# Mutating a minibinder against a staphylococcal LytR/AlgR family regulator

The target is a LytR/AlgR family response regulator transcription factor from Staphylococcus.

Target sequence: MKIFICEDDPKQRENMVTIIKNYIMVETIELKRGSNSVYVQYDDIMFFESSTKSHRLIAHLDNRQIEFYGNLKELSQLDDRFFRCHNSFVVNRHNIESIDSKERIVYFKNKEHCYASVRNVKKI

Starting binder: SPRREKEEKKARELYKALKEYWEEEAKKKKKKKKYSIFSKQEFDDEGNLILTLFRVYGGKKSGPIIEV

Structure prediction before any mutation:
């Protein structure tokens, strides 16, 4: 979700921004994309992965992907549902459909998959 | 889609919260101003829900559109 306001009173704009941010912070993450941001609910995300571009990550949603500036370690610290199962991946435990422990493959509700490390697969 | 419906529901809840804020602010000032409050929902090419929130005075949109 991207949110815009149209208000000419600077004080009212500031108050609206504060209310919006306080309301959004309930299980919602801001994905920063330079001069703009995208607000996404935690459970709309299947997993995060490292981008090939420096300092960027990809959030995998149901049928789309969002590239943003971020850090996998910080994402894993937001909520217990976000687990760093691999050096390149943080999964949302709430959106896991199944886990193949032998091959260390994590399957999501949207039919995508990612991989877990040997060290971390049993901790998911 | 079920996921679009969830985002639309969240957008409506946020709109309701802001509408309640403005109604309470109007009561505090003890002056009745004719404000209209609107929301607009659309999707961009990347599939993001775009929520735009307006406070309109005298039937005209006023002020810049600012991303939050």
């Amino acid at each position: 979700m991207k949110i815009f306001i149209c208000e000419d009173d600077p004080k009212q704009r500031e108050n609206m921004v504060t209310i919006i941010k306080n309301y959004i912070m309930v299980e919602t993450i801001e994905l920063k994309r330079g001069s703009n941001s995208v607000y996404v609910q935690y459970d709309d995300i299947m997993f995060f992965e490292s981008s090939t571009k420096s300092h960027r990550l990809i959030a995998h949603l149901d049928n789309r992907q969002i590239e943003f500036y971020g850090n996998l370690k910080e994402l894993s610290q937001l909520d217990d549902r976000f687990f760093r199962c691999h050096n390149s991946f943080v999964v949302n435990r709430h959106n896991i459909e199944s886990i193949d422990s032998k091959e260390r493959i994590v399957y999501f509700k949207n039919k995508e998959h990612c991989y877990a490390s040997v060290r971390n697969v049993k901790k998911i | 889609s079920p996921r679009r419906e969830k985002e639309e529901k969240k957008a409506r809840e946020l709109y309701k919260a802001l509408k309640e804020y403005w109604e309470e602010e109007a009561k505090k000032k003890k002056k009745k101003k004719k404000y209209s409050i609107f929301s607009k929902q659309e999707f961009d090419d990347e599939g993001n829900l775009i929520l735009t929130l307006f406070r309109v005075y005298g039937g005209k949109k006023s002020g810049p559109i600012i991303e939050v």

All structures and changes in binding described here are computed, not measured.

## Round 1: Lys6His

The binder's Lys6, in its helix, has no steady target contact. With histidine there, the design comes out far ahead in the prediction and becomes the incumbent, the best design so far.

His6 hydrogen-bonds to the target's Glu27 and Arg81 and rests against both, as well as His94. Its ring can donate and accept hydrogen bonds, which probably suits this patch of mixed charge. The binder's Arg3 also gains contacts nearby.

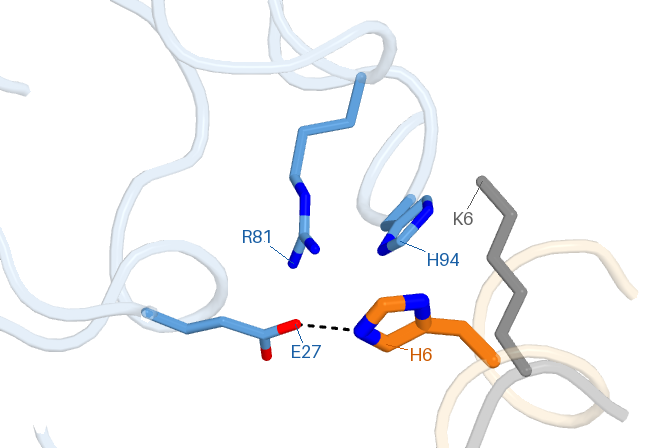
Lys6His beside target Glu27, Arg81 and His94, with the old side chain gray, the new one orange and target residues blue. Here and below, any dashes link polar atoms that lie close in one sampled model; some don't hold up in repeat predictions, and the text doesn't count them.

## Round 2: Ser62Gly

Ser62, in a binder loop, only grazes the target's Asp8. Glycine comes out about level in the prediction, so the incumbent stays. Gly62 brushes target Cys6 and Asp8, suggesting that serine contributes little in this pose.

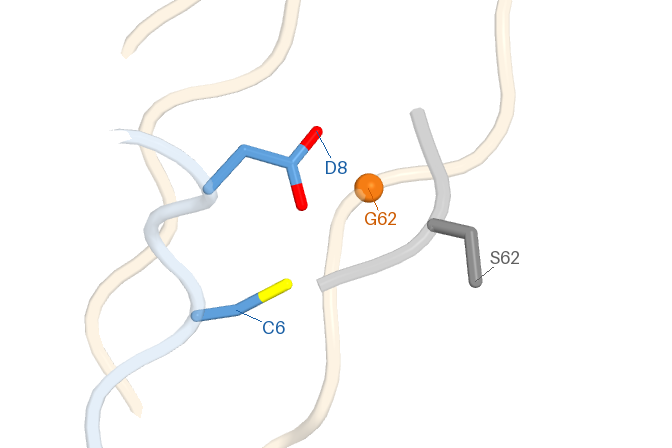
Ser62Gly near target Cys6 and Asp8.

## Round 3: Gly63Lys, Ile65Val and Glu67Arg

The binder's loop residue Gly63 skims target Cys6 and Asp8. In its third strand, Ile65 lies against target Phe4 and Cys6, and Glu67 against Phe4. The triple mutant falls far behind in the prediction and is dropped.

Lys63 hardly reaches Cys6, Val65 keeps only Cys6, and Arg67 has no stable partner. The strand seems to loosen, though no single mutation can be blamed.

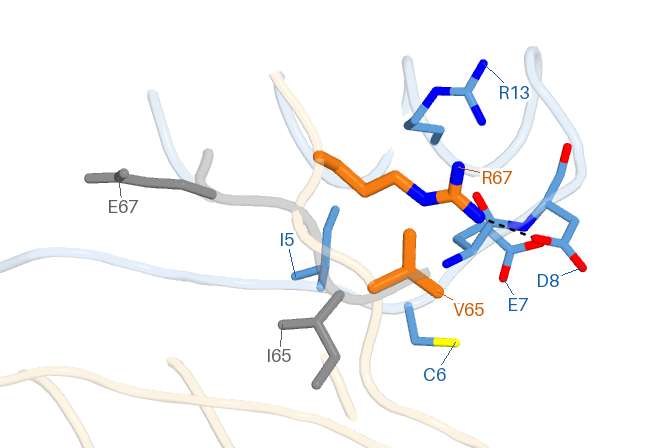
Ile65Val and Glu67Arg with target Ile5, Cys6, Glu7, Asp8 and Arg13.

## Round 4: Leu53Tyr, Ile65Val and Glu67Arg

Leu53, in the binder's second strand, makes backbone hydrogen bonds with target Phe4 and Cys6. Ile65 touches the same residues, and Glu67 touches Phe4. This combination comes out ahead in the prediction, and all three mutations enter the incumbent.

Tyr53 keeps the backbone pairing and adds packing against target Ile3. Val65 retains its predecessor's contacts, while Arg67 lies along Phe4 and Lys2 despite sharing the lysine's charge. Extra nonpolar contact may explain the gain, but the credit belongs to the set. The shared mutations also cast suspicion on Lys63 in round 3.

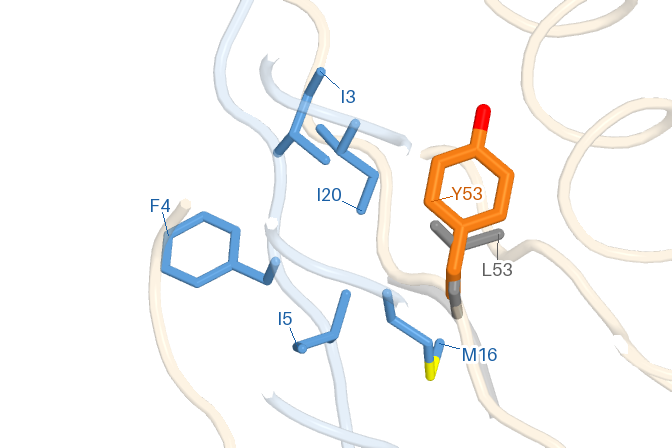
Leu53Tyr among target Ile3, Phe4, Ile5, Met16 and Ile20.

## Round 5: Gly63Lys

The binder's Gly63 sits at the fringe of target Cys6, Glu7 and Asp8. Lysine alone puts the design far behind the incumbent in the prediction.

Lys63 gains a hydrogen bond to Asp8 involving backbone, but the binder's Pro64 leaves target Arg13, and Ile66 and Val68 lose packing against Ile5. The loop may need glycine's flexibility to position the following strand.

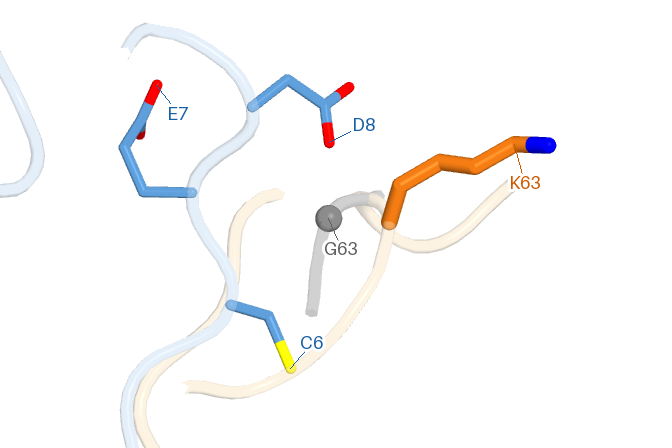
Gly63Lys beside target Cys6, Glu7 and Asp8.

## Round 6: Glu7Lys, Lys29Leu and Arg67Gln

In the binder's helix, Glu7 touches target Met1 near the like-charged Asp43, and Lys29 grazes Gln12. Arg67 lies against target Lys2 and Phe4. The prediction places this variant far behind, and it is discarded. No reliable pose emerges, so contacts cannot explain the loss.

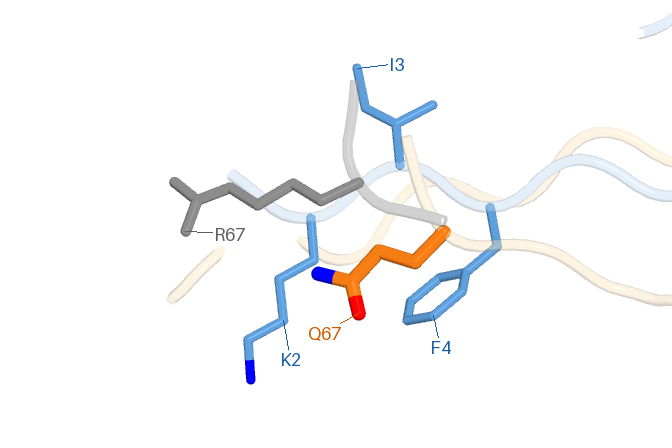
Arg67Gln with target Lys2, Ile3 and Phe4.

## Round 7: Lys10Phe

Lys10, in the binder's helix, makes only glancing contact with target Met1, Tyr23 and Glu27. Phenylalanine comes out ahead in the prediction and joins the incumbent.

Phe10 nestles against target Met1, Ile3 and Tyr23. An aromatic ring probably fills this hydrophobic patch better than a flexible, charged side chain.

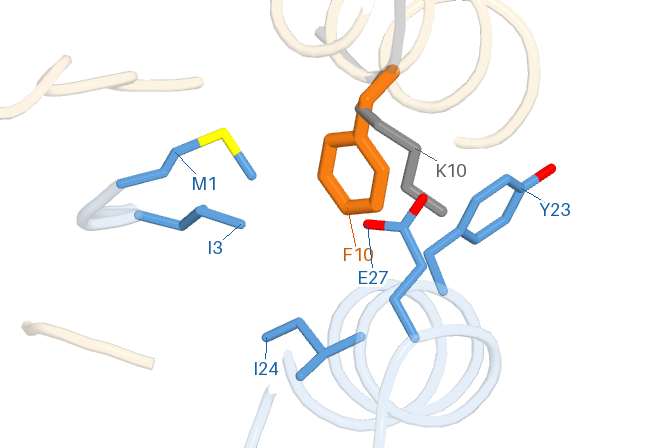
Lys10Phe among target Met1, Ile3, Tyr23, Ile24 and Glu27.

## Round 8: Phe54Ile

Phe54, in the binder's second strand, scarcely contacts target Cys6. Isoleucine lands far behind in the prediction and is not kept.

The pose shifts: Ile54 meets target Met1 and Ile3 and pairs its backbone with Lys2 and Phe4, the former role of the binder's Leu51. The strand appears to slip out of register, so Phe54 may support the arrangement despite its scant target contact.

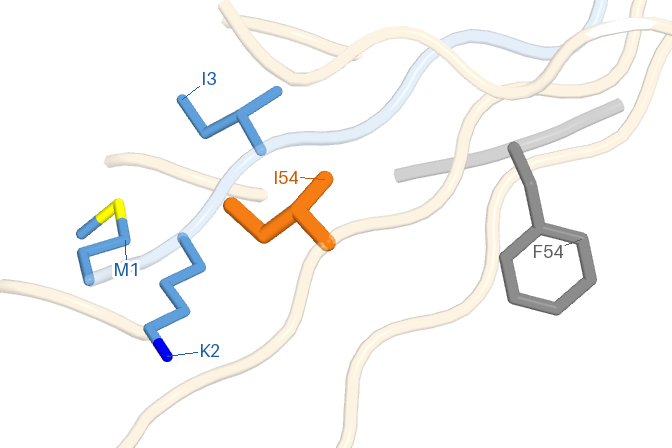
Phe54Ile with target Met1, Lys2 and Ile3.

## Round 9: Pro2Leu, Gly63Lys and Arg67Glu

The binder's Pro2 brushes target His94, Gly63 skims Cys6, Glu7 and Asp8, and Arg67 rests on Lys2 and Phe4. Together the mutations come out far behind in the prediction, leaving the incumbent in place. The model finds no convincing pose. Lys63 is a suspect given round 5, but the effects cannot be separated.

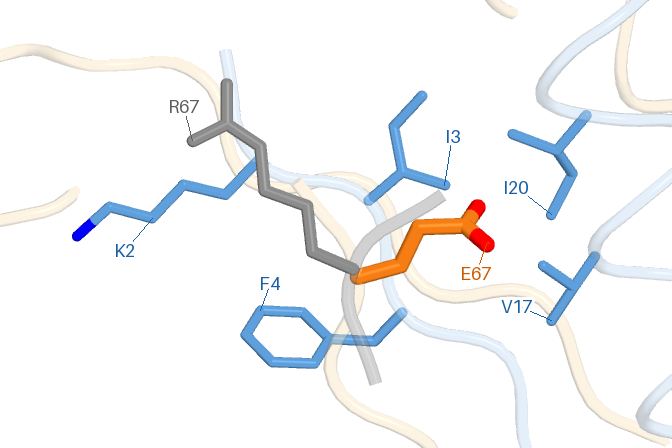
Arg67Glu with target Lys2, Ile3, Phe4, Val17 and Ile20.

## Round 10: Ser62Gly

In the present incumbent, Ser62 forms a backbone hydrogen bond with target Asp8. Glycine comes out far behind in the prediction and is set aside.

Gly62 holds no steady contact, and the binder's Leu51 loses its hold on target Met1, Lys2 and Ile3. Added flexibility may be costly now that the loop is anchored, as it was not in round 2.

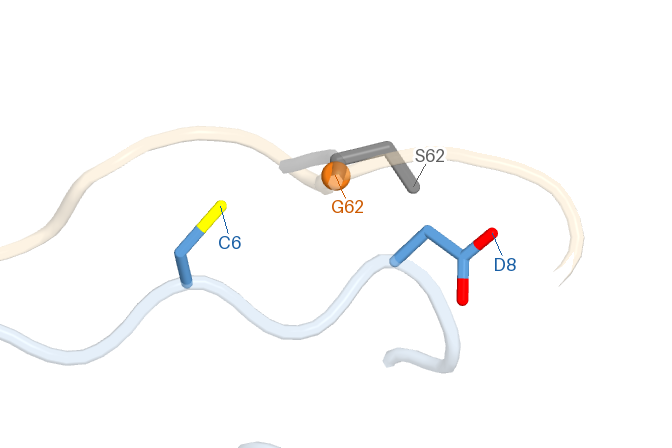
Ser62Gly near target Cys6 and Asp8.

## Round 11: Gly63Lys

The binder's Gly63 still lies at the edge of target Cys6, Glu7 and Asp8. With Phe10 present, lysine comes out behind in the prediction, and glycine stays.

Lys63 only grazes Cys6 and Glu7. The binder's Ser62 loses its bond to Asp8 and Pro64 again leaves Arg13, consistent with a distorted loop.

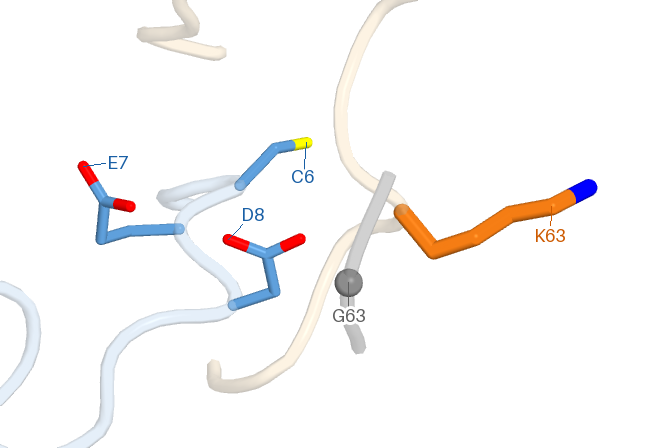
Gly63Lys beside target Cys6, Glu7 and Asp8.

## Round 12: Arg55Gln, Arg67Tyr and Val68Glu

Arg55, in the binder's second strand, forms a salt bridge with target Glu7, and Arg67 contacts Lys2 and Phe4. The terminal Val68 pairs its backbone with target Ile3 and tucks against Ile5, Val17, Ile20 and Lys21. This variant ends far behind in the prediction and is dropped.

It has no dependable pose. Losing the salt bridge or putting a charge in valine's largely hydrophobic site could each contribute.

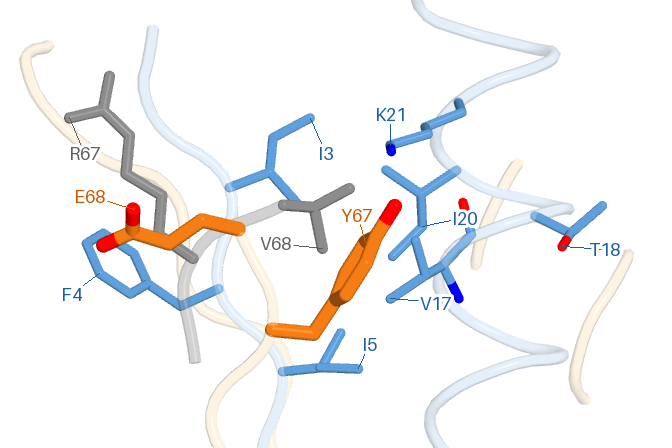
Val68Glu and Arg67Tyr laid onto the earlier pose, with target Ile3, Phe4, Ile5, Val17, Ile20 and Lys21.

## Round 13: Arg3Trp

Early in the binder's helix, Arg3 touches target His94 and hydrogen-bonds to Asn95, close to the like-charged Lys109. Tryptophan leaves the design far behind in the prediction, so arginine remains.

Trp3 finds no lasting partner, and the binder's His6 loses its hydrogen bonds to Glu27 and Arg81. Arginine's polar reach probably helps secure this end of the helix.

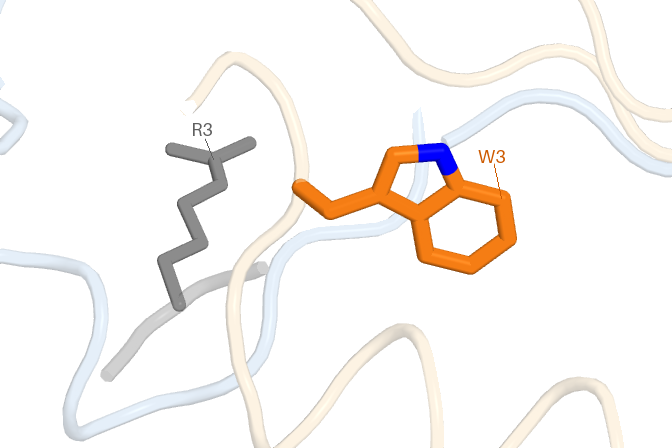
Arg3Trp, with no target residue close enough to be drawn.

## Round 14: Val68Ser

The binder's Val68 pairs with target Ile3 and sits against Ile5, Val17, Ile20 and Lys21. Serine comes out behind in the prediction and is not adopted.

Ser68 makes no steady contact, and the salt bridge from binder Asp44 to target Lys2 disappears. A small polar side chain seems unable to anchor the tail in this greasy site.

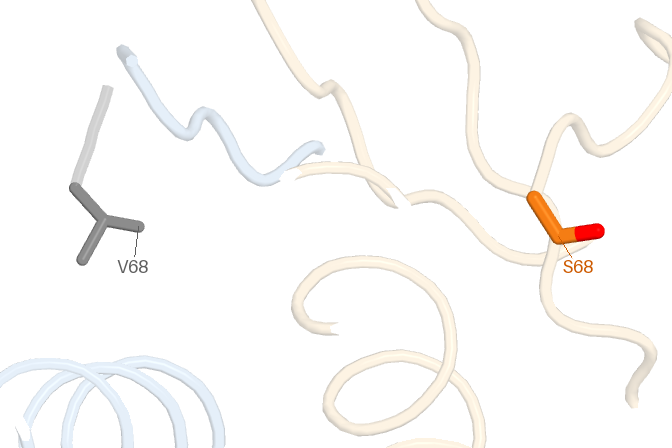
Val68Ser, with no target residue near enough to be shown.

## Round 15: Ile66Trp

Ile66, in the binder's third strand, pairs its backbone with target Ile5 and presses against Ile5 and Arg13. In the prediction, tryptophan comes out far behind the incumbent. No trustworthy pose results; the large ring may simply not fit.

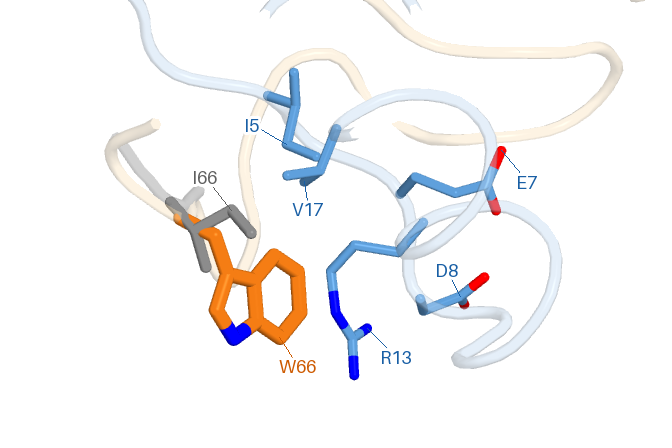
Ile66Trp with target Ile5, Glu7, Asp8, Arg13 and Val17.

## Round 16: Tyr21His

Tyr21, in the binder's helix, hydrogen-bonds to target Gln12 and Asn15 and packs against both and Ile19. Histidine finishes roughly even in the prediction, and the incumbent stands.

His21 keeps the bond to Gln12 and the packing against Asn15 and Ile19. Either polar ring appears adequate.

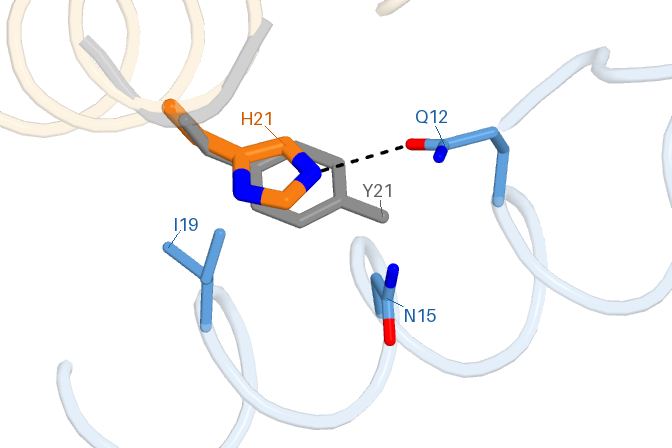
Tyr21His beside target Gln12, Asn15 and Ile19.

## Round 17: Phe10Tyr, Tyr21Ile and Arg67Tyr

The binder's Phe10 contacts target Met1, Ile3 and Tyr23, Tyr21 engages Gln12, Asn15 and Ile19, and Arg67 lies on Lys2 and Phe4. The trio comes out far behind in the prediction and is discarded.

Without a credible pose, the cause is uncertain. Tyr10 adds a hydroxyl at a hydrophobic patch, and isoleucine cannot make Tyr21's side-chain hydrogen bonds, but neither is tested alone.

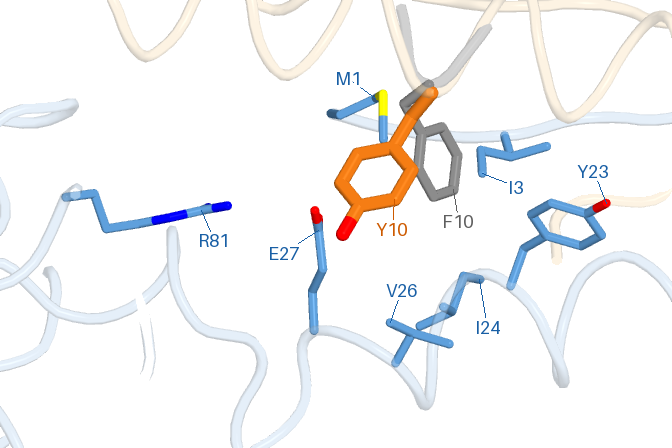
Phe10Tyr laid onto the earlier pose, with target Met1, Ile3, Tyr23, Ile24, Val26, Glu27 and Arg81.

## The final design

The best design is the round 7 incumbent, carrying Lys6His, Lys10Phe, Leu53Tyr, Ile65Val and Glu67Arg. It comes out far ahead of the start in the prediction, with a confidently modelled interface.

Final binder: SPRREHEEKFARELYKALKEYWEEEAKKKKKKKKYSIFSKQEFDDEGNLILTYFRVYGGKKSGPVIRV

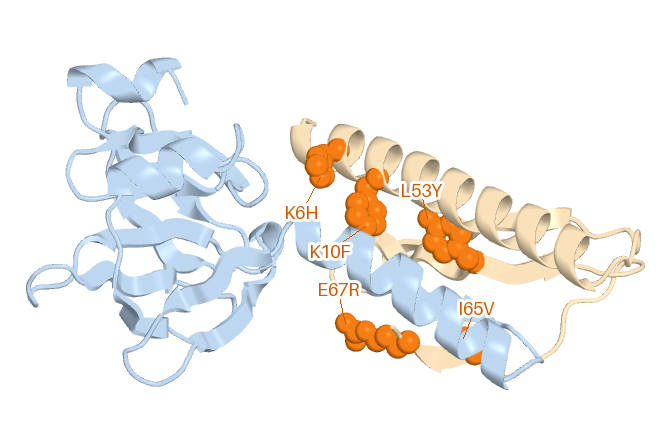
The final complex, with the target pale blue, the binder pale orange and side chains that differ from the start as orange spheres.

## What this target wants from a binder

The predictions favor binder strands that pair with the target's backbone from Lys2 to Cys6, through positions 49, 51, 53, 66 and 68. Ile66 and Val68 supply compact hydrophobic side chains, and Arg55 meets target Glu7. Tyr53, Val65 and Arg67 are supported only as a group.

On the binder's helix, the predictions favor Arg3 near target Asn95, His6 at Glu27 and Arg81, Phe10 against Met1, Ile3 and Tyr23, and a polar ring at 21 facing Gln12 and Asn15. Leu14, Leu18 and Trp22 add packing against the target's helix.

They disfavor tryptophan at binder position 3 or 66, isoleucine at 54, lysine at 63, serine at 68, and glycine at 62 once that loop bonds to target Asp8.